# Reading a Binder Interface on a Haloarchaeal DUF7344 Domain

The binder covers a largely oily face of its target, where leucine, isoleucine and phenylalanine side chains project from several helices. Acidic residues punctuate the edge of this face, and a loop carrying a proline and a tryptophan closes one end. The target is a DUF7344 domain-containing protein from Halobacteria, and the binder is a minibinder of three helices.

Target sequence: MTGHSTRDLTDQRERATLDELFEVLSKPPRRRILTALAETNPRRETEFVPRDFTRDGRREDVLVGLYHTHLPKLDDAGFIEWDPNSRTITRGPRFAEIAPIVELLTAHRDDLPTGWP

Starting binder, the first template: SPLSPDVRRRLREALSELAALVGALAGKNPGFAREFMSPVRRMAAKVEASGDDEKAEKFIALMRRAYEQIKRSQ

Folding the sequences together gives this model.
């Protein structure tokens, strides 16, 4: 069963599997949030909301994805801590597990391939 | 000018080692494993072409840190 009491949470958290890390990184909005947090912590929610509506994009669709999918998914997994009251996003307790991968993928920002922030 | 030979060798080794680790795990996520390695290879090629040893050392370190994290995630 369990090898530790619930009070002793300093023991092993289950490490992220590669499947989990790659699934998290598979969507550009989540990559943008994580790369921003790798650079500076904390961040405000509004940094990830488009400032302009264009004919090709809908702010409403981006907001739905951000608030109903991407922020909850990152928060539930522990890669971020999302505080909707203060509207801030901070590095979560598992951020260190994904940070080196995120940092590698943004290492040369000027030379980033298509589809990366 | 080209990278120092030692730096170029270590850059290529770090890339090869990371590619091998990701490839060994491709059976779980083969699509994204390929998508992950594509930008990494492109960045390595640009770093090598730059001839900038300091930039290459930083990229080597980033690849090694990612390698260790992926290895620990098994």
């Amino acid at each position: 069963m369990t090898g530790h009491s619930t009070r002793d949470l300093t023991d092993q958290r289950e490490r992220a599997t590669l499947d989990e890390l790659f699934e998290v990184l598979s969507k550009p909005p989540r990559r943008r949030i994580l790369t921003a947090l790798a650079e500076t912590n904390p961040r405000r929610e509004t940094e990830f909301v488009p400032r302009d509506f264009t004919r090709d994009g809908r702010r409403e669709d981006v907001l739905v994805g951000l608030y109903h999918t991407h922020l909850p998914k990152l928060d539930d997994a522990g890669f971020i801590e999302w505080d909707p009251n203060s509207r801030t996003i901070t590095r979560g307790p598992r951020f260190a597990e994904i940070a080196p991968i995120v940092e590698l993928l943004t290492a040369h920002r000027d030379d980033l391939p298509t589809g990366w922030p | 000018s080209p990278l120092s030979p030692d730096v170029r060798r270590r850059l290529r080794e770090a890339l090869s080692e990371l590619a091998a680790l990701v490839g060994a795990l491709a059976g779980k996520n083969p699509g994204f494993a390929r998508e992950f390695m594509s930008p990494v290879r492109r960045m390595a090629a640009k770093v090598e072409a730059s001839g900038d040893d300091e930039k290459a050392e930083k990229f080597i370190a980033l690849m090694r840190r990612a390698y260790e994290q992926i290895k620990r995630s098994q």

All structures and effects described here are computed with a structure prediction model; no experiment has confirmed any of them.

In the starting model, helix 2 of the binder runs past F22, L104, L105 and H108 of the target, and helix 3 lies along E97, I101, L104 and A107. Binder residues K46 and R65 form salt bridges with target residues D111 and E103. Each variant below is compared with the template current at that point.

## N29D

The substitution N29D falls in the loop between binder helices 1 and 2, and the variant clearly underperforms the template in silico, so the template stays. N29 hydrogen-bonds to target D19 and rests against it. The variant's pose is too uncertain to show what D29 touches. A likely reason is charge: the substitution sets an acid beside the acidic D19.

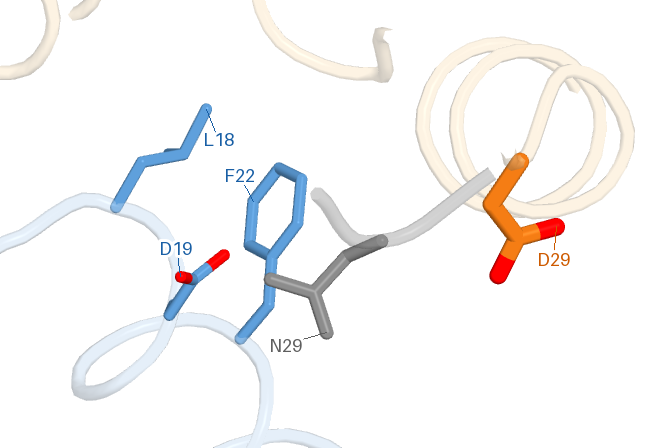
N29D in close-up, laid onto the earlier pose, with the old side chain gray, the new one orange and target residues L18, D19 and F22 blue. Dashes in these pictures mark polar contacts in a single prediction; the text counts only contacts that most of the models share.

## S73P

S73P, near the end of binder helix 3, is predicted to destabilize the complex plainly, and the template is kept. The S73 side chain hydrogen-bonds to the backbone of target A16 and packs against T17. No reliable contacts can be read for P73. Proline's side chain has no polar group to replace that hydrogen bond, which probably contributes to the loss.

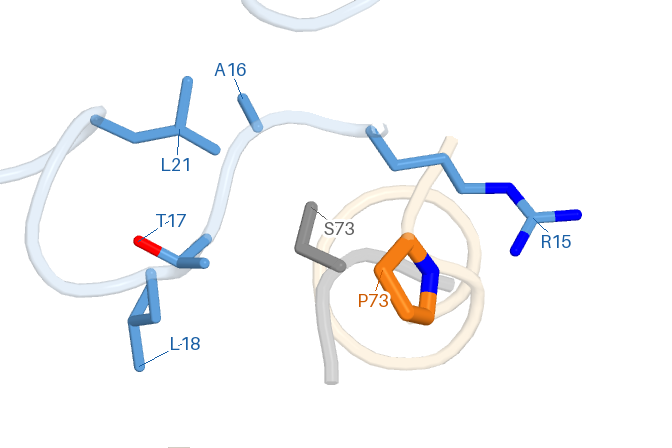
S73P laid onto the earlier pose, near target residues R15, A16, T17, L18 and L21.

## K46N

With K46N, in binder helix 2, the variant is predicted to bind far more weakly, leaving the template unchanged. K46 packs against target D111 and forms a salt bridge with it. The new model does not place N46 with confidence. Asparagine is polar but uncharged, so losing the charge pairing is a plausible cause.

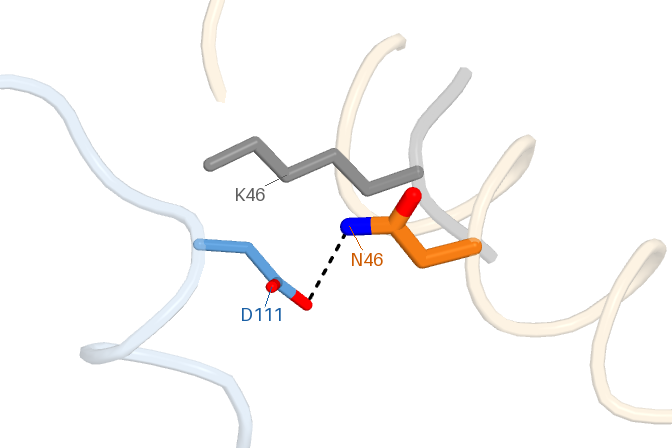
K46N in close-up, with target residue D111.

## A33L

A33L enlarges a small side chain in binder helix 2, and the variant performs on a par with the template, which is retained. A33 only grazes target F22, and L33 does no more. The extra oily bulk appears to find no additional target surface, in keeping with the flat result.

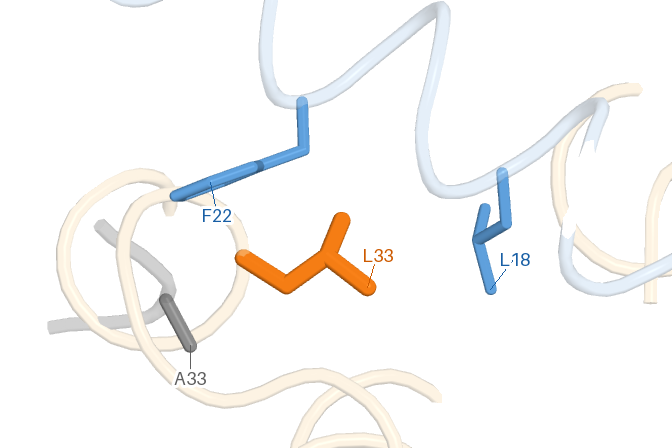
A33L in close-up, with target residues L18 and F22.

## F36W with R72Q

This variant pairs F36W in binder helix 2 with R72Q in helix 3, and it underperforms by a wide margin in silico; the template stands. F36 packs on target residues F22, I101 and L105, whereas R72 has no steady target contact. Neither new side chain has a dependable position in the model. Tryptophan's greater size may suit this oily site poorly, but the pairing prevents a firm assignment.

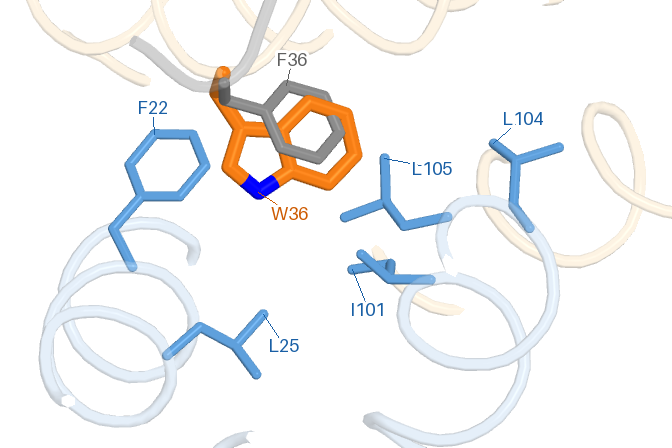
F36W in close-up, with target residues F22, L25, I101, L104 and L105.

## M43F with K55P

M43F in binder helix 2 is combined with K55P in helix 3, and the pair is predicted to destabilize the complex severely, so neither is carried forward. In the template, M43 packs on target L105 and K55 on H108. The replacement contacts cannot be trusted. F43 is a rigid aromatic where a flexible chain sat, and P55 lacks lysine's long charged chain; either change, or both, could be responsible.

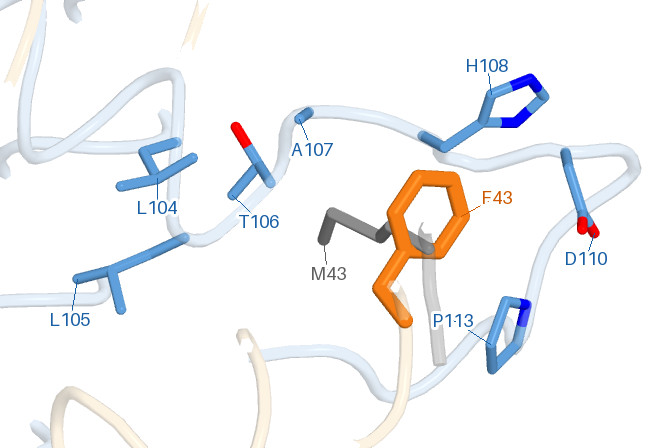
M43F in close-up, with target residues L104, L105, T106, A107, H108, D110 and P113.

## F36Y

F36Y is tested alone, and the variant is predicted to bind much more weakly than the unchanged template. The starting F36 fills a site formed by target residues F22, I101 and L105, while the pose of Y36 is unresolved. Tyrosine keeps the aromatic ring but adds a polar hydroxyl, probably a poor match for such oily surroundings. Aromaticity alone is evidently not enough here.

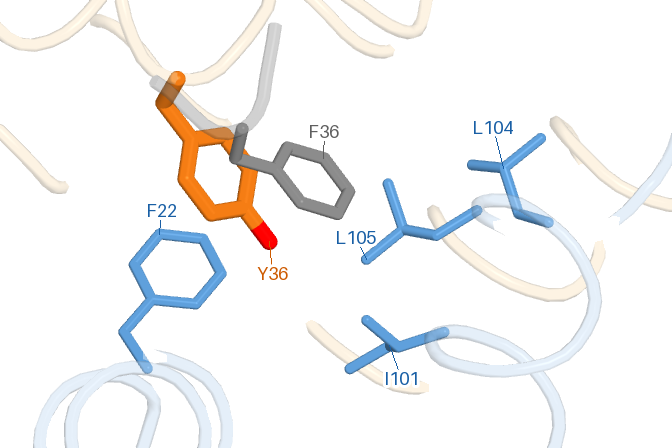
F36Y laid onto the earlier pose, near target residues F22, I101, L104 and L105.

## L62I

L62I, in binder helix 3, underperforms clearly in silico, and the template remains as it was. L62 packs against target residues E103, L104 and A107, but the model gives no trustworthy view of I62. Leucine and isoleucine are equally oily and equal in size, differing only in where they branch. Shape may therefore matter, though the contacts do not settle the question.

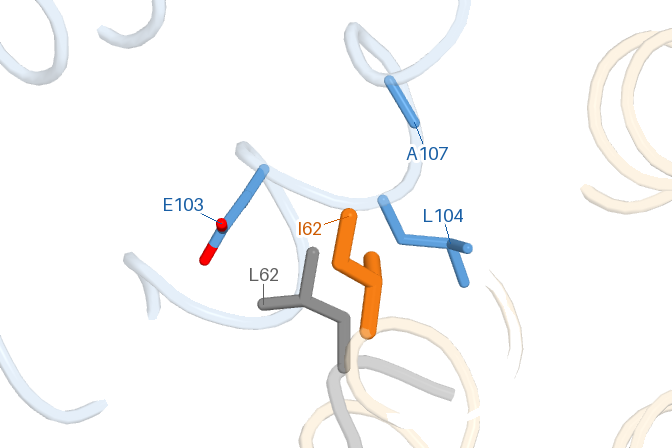
L62I in close-up, with target residues E103, L104 and A107.

## N29P with S73G

Here N29P in the loop joins S73G in helix 3, and the variant is predicted to bind more weakly, by a plain margin; the template is kept. N29 hydrogen-bonds to target D19, and the S73 side chain to the backbone of A16. Contacts for P29 and G73 cannot be established. Both replacements lack the polar side chain group found in the template, so lost hydrogen bonding is a reasonable explanation, without showing which site matters more.

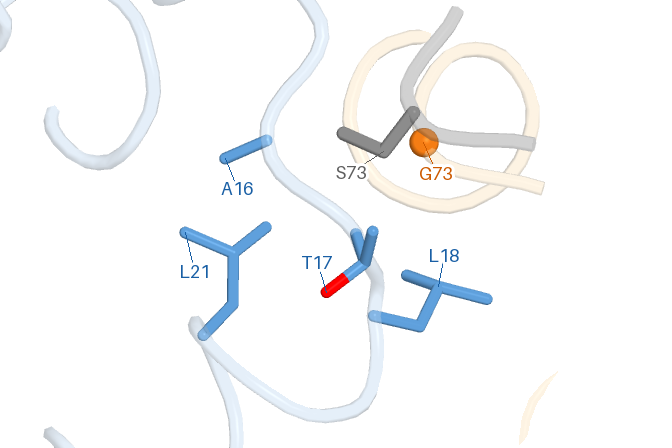
S73G in close-up, with target residues A16, T17, L18 and L21.

## L18Y

L18Y alters the binder's own L18, in helix 1, and it is predicted to destabilize the complex strongly, so the template does not change. The original side chain makes only a marginal contact with target L104. Y18 has no settled pose to interpret. Tyrosine is larger and more polar, which may disturb the surroundings, but so slight a starting contact does not explain so large a drop.

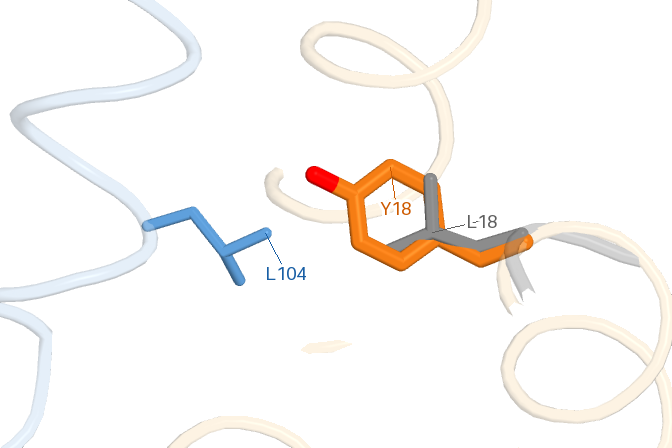
L18Y of the binder laid onto the earlier pose, near target residue L104.

## M43Y with A66Y

M43Y in helix 2 and A66Y in helix 3 enter together, and the variant falls far below the template in silico; neither is retained. M43 packs on target L105, while the small A66 sits against I101 and L104. The model leaves both tyrosines without reliable contacts. Two bulky, partly polar rings probably fit this oily interface badly, although their separate effects remain unknown.

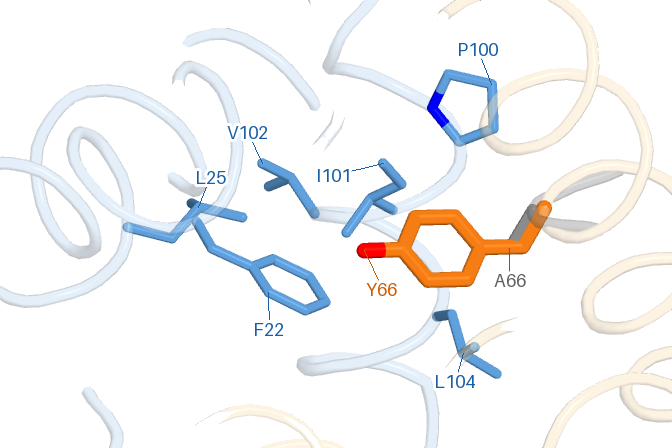
A66Y laid onto the earlier pose, near target residues F22, L25, P100, I101, V102 and L104.

## A33G with I70M

This variant joins A33G in helix 2 to I70M in helix 3, and it outperforms the template in silico by a clear margin, so both substitutions are carried forward. G33 gives up the faint touch on target F22. M70 keeps the packing of I70 on target residues L18 and I101 and adds F22. Methionine's longer, flexible oily chain may help, but the pair does not isolate its contribution.

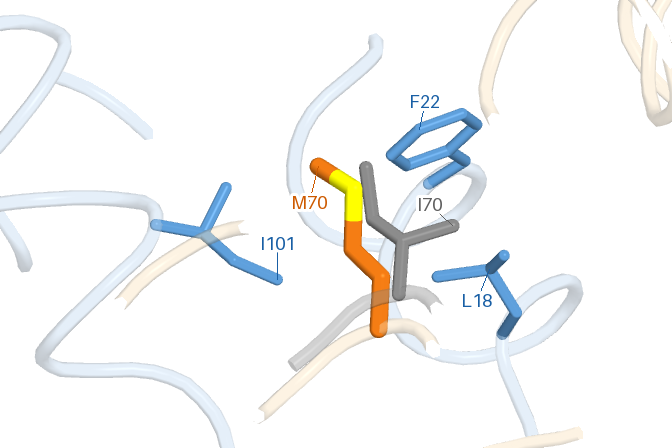
I70M in close-up, with target residues L18, F22 and I101.

## K28E with L62A

Built on the new template, this variant combines K28E in the loop with L62A in helix 3, and it is predicted to bind plainly more weakly; the template is kept. K28 packs on target D19 and forms a salt bridge with it, whereas E28 has no steady target contact. L62 packs on A107, while A62 touches L104 instead. Reversing the charge beside an acid is probably unfavorable, and the smaller alanine may also cost packing.

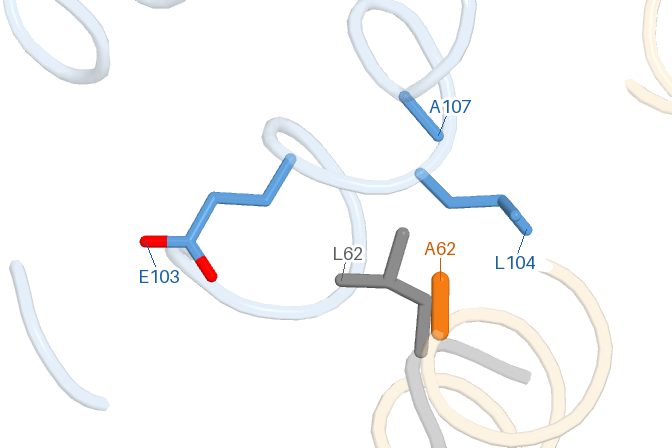
L62A in close-up, with target residues E103, L104 and A107.

## P39V

P39V, in binder helix 2, is predicted to stabilize the complex by a large margin, and it becomes part of the template. V39 packs on target residues P113 and W116, just as P39 does, so its own contacts do not explain the gain. Nearby, however, binder E35 now packs on W116 and hydrogen-bonds to it, while A66 loses its packing on L104. The new polar contact may contribute to the improvement.

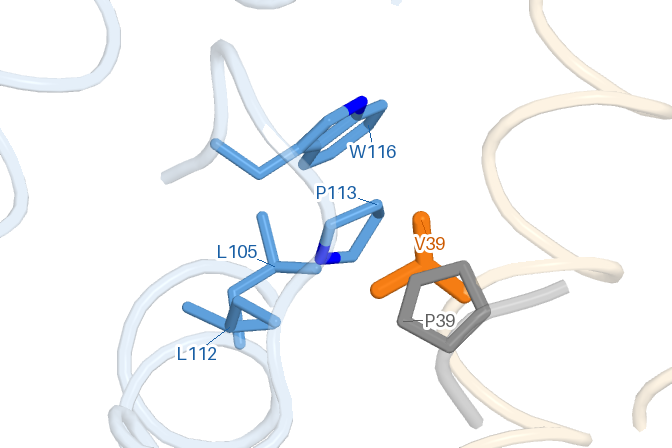
P39V in close-up, with target residues L105, L112, P113 and W116.

## L21V

L21V, in binder helix 1, leaves the predicted outcome about level with the template, which is retained. L21 has no steady target contact, and V21 merely brushes target L18. Trading one oily side chain for a slightly smaller one at the margin of the interface would be expected to matter little.

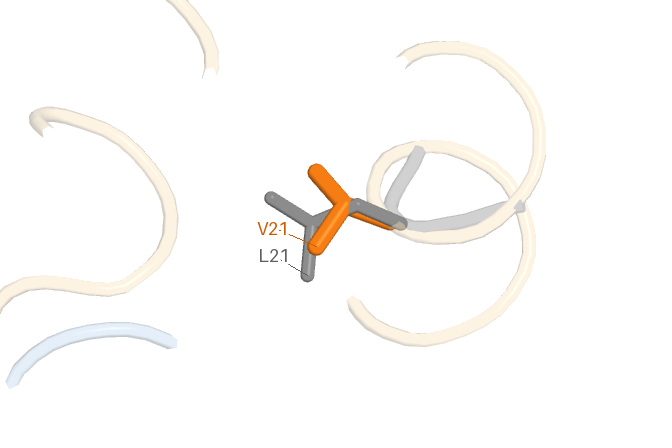
L21V in close-up, with the old binder laid onto the new pose and no target residue near enough to draw.

## V39L with M70L

V39L in helix 2 and M70L in helix 3 are made together, and the variant underperforms plainly in silico, so V39 and M70 stay. L39 keeps P113 and W116 of the target and adds L112; L70 keeps L18, F22 and I101. Elsewhere, E35 loses its hydrogen bond to W116 and R42 its packing on P113, though M43, K46 and Q69 gain contacts. The lost polar contact may weigh more, but this mixed picture gives no firm explanation.

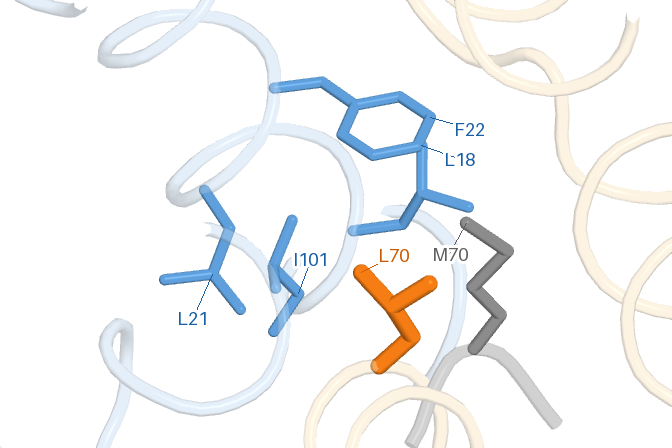
M70L in close-up, with target residues L18, L21, F22 and I101.

## The final design

The best predicted design carries A33G, I70M and P39V, and it outperforms the starting binder by a wide margin in silico.

Final binder: SPLSPDVRRRLREALSELAALVGALAGKNPGFGREFMSVVRRMAAKVEASGDDEKAEKFIALMRRAYEQMKRSQ

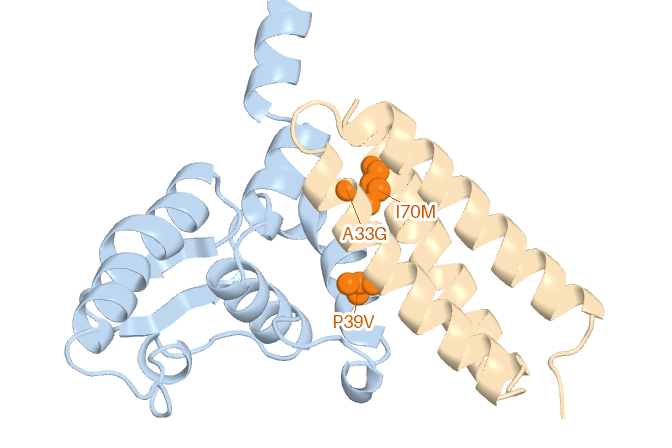
The whole final complex, with the target pale blue, the binder pale orange and the side chains that differ from the start shown as orange spheres.

## What this target wants from a binder

The predictions favor an oily core framed by matched polar contacts. At binder position 36, facing target F22, I101 and L105, they favor phenylalanine; tyrosine fares much worse alone, as does tryptophan in a paired variant. Position 62 favors leucine over isoleucine, and alanine there belongs to a weaker pair.

Methionine at 70 and valine at 39 belong to the best design. The evidence for V39 over proline is direct, but that for M70 comes from combined substitutions, as does the case against leucine at either site. At 43, methionine is the safer choice, since both aromatic replacements appear in much weaker pairs.

Around the edge, the predictions favor a positive charge at 46, facing target D111, and a side chain that can hydrogen-bond at 73, near A16. Beside target D19, acids are best avoided: N29D is unfavorable alone, and K28E is part of a weaker pair. Positions 33 and 21 seem more tolerant, since A33L and L21V change little. Few contacts do not guarantee tolerance, however, as L18Y shows.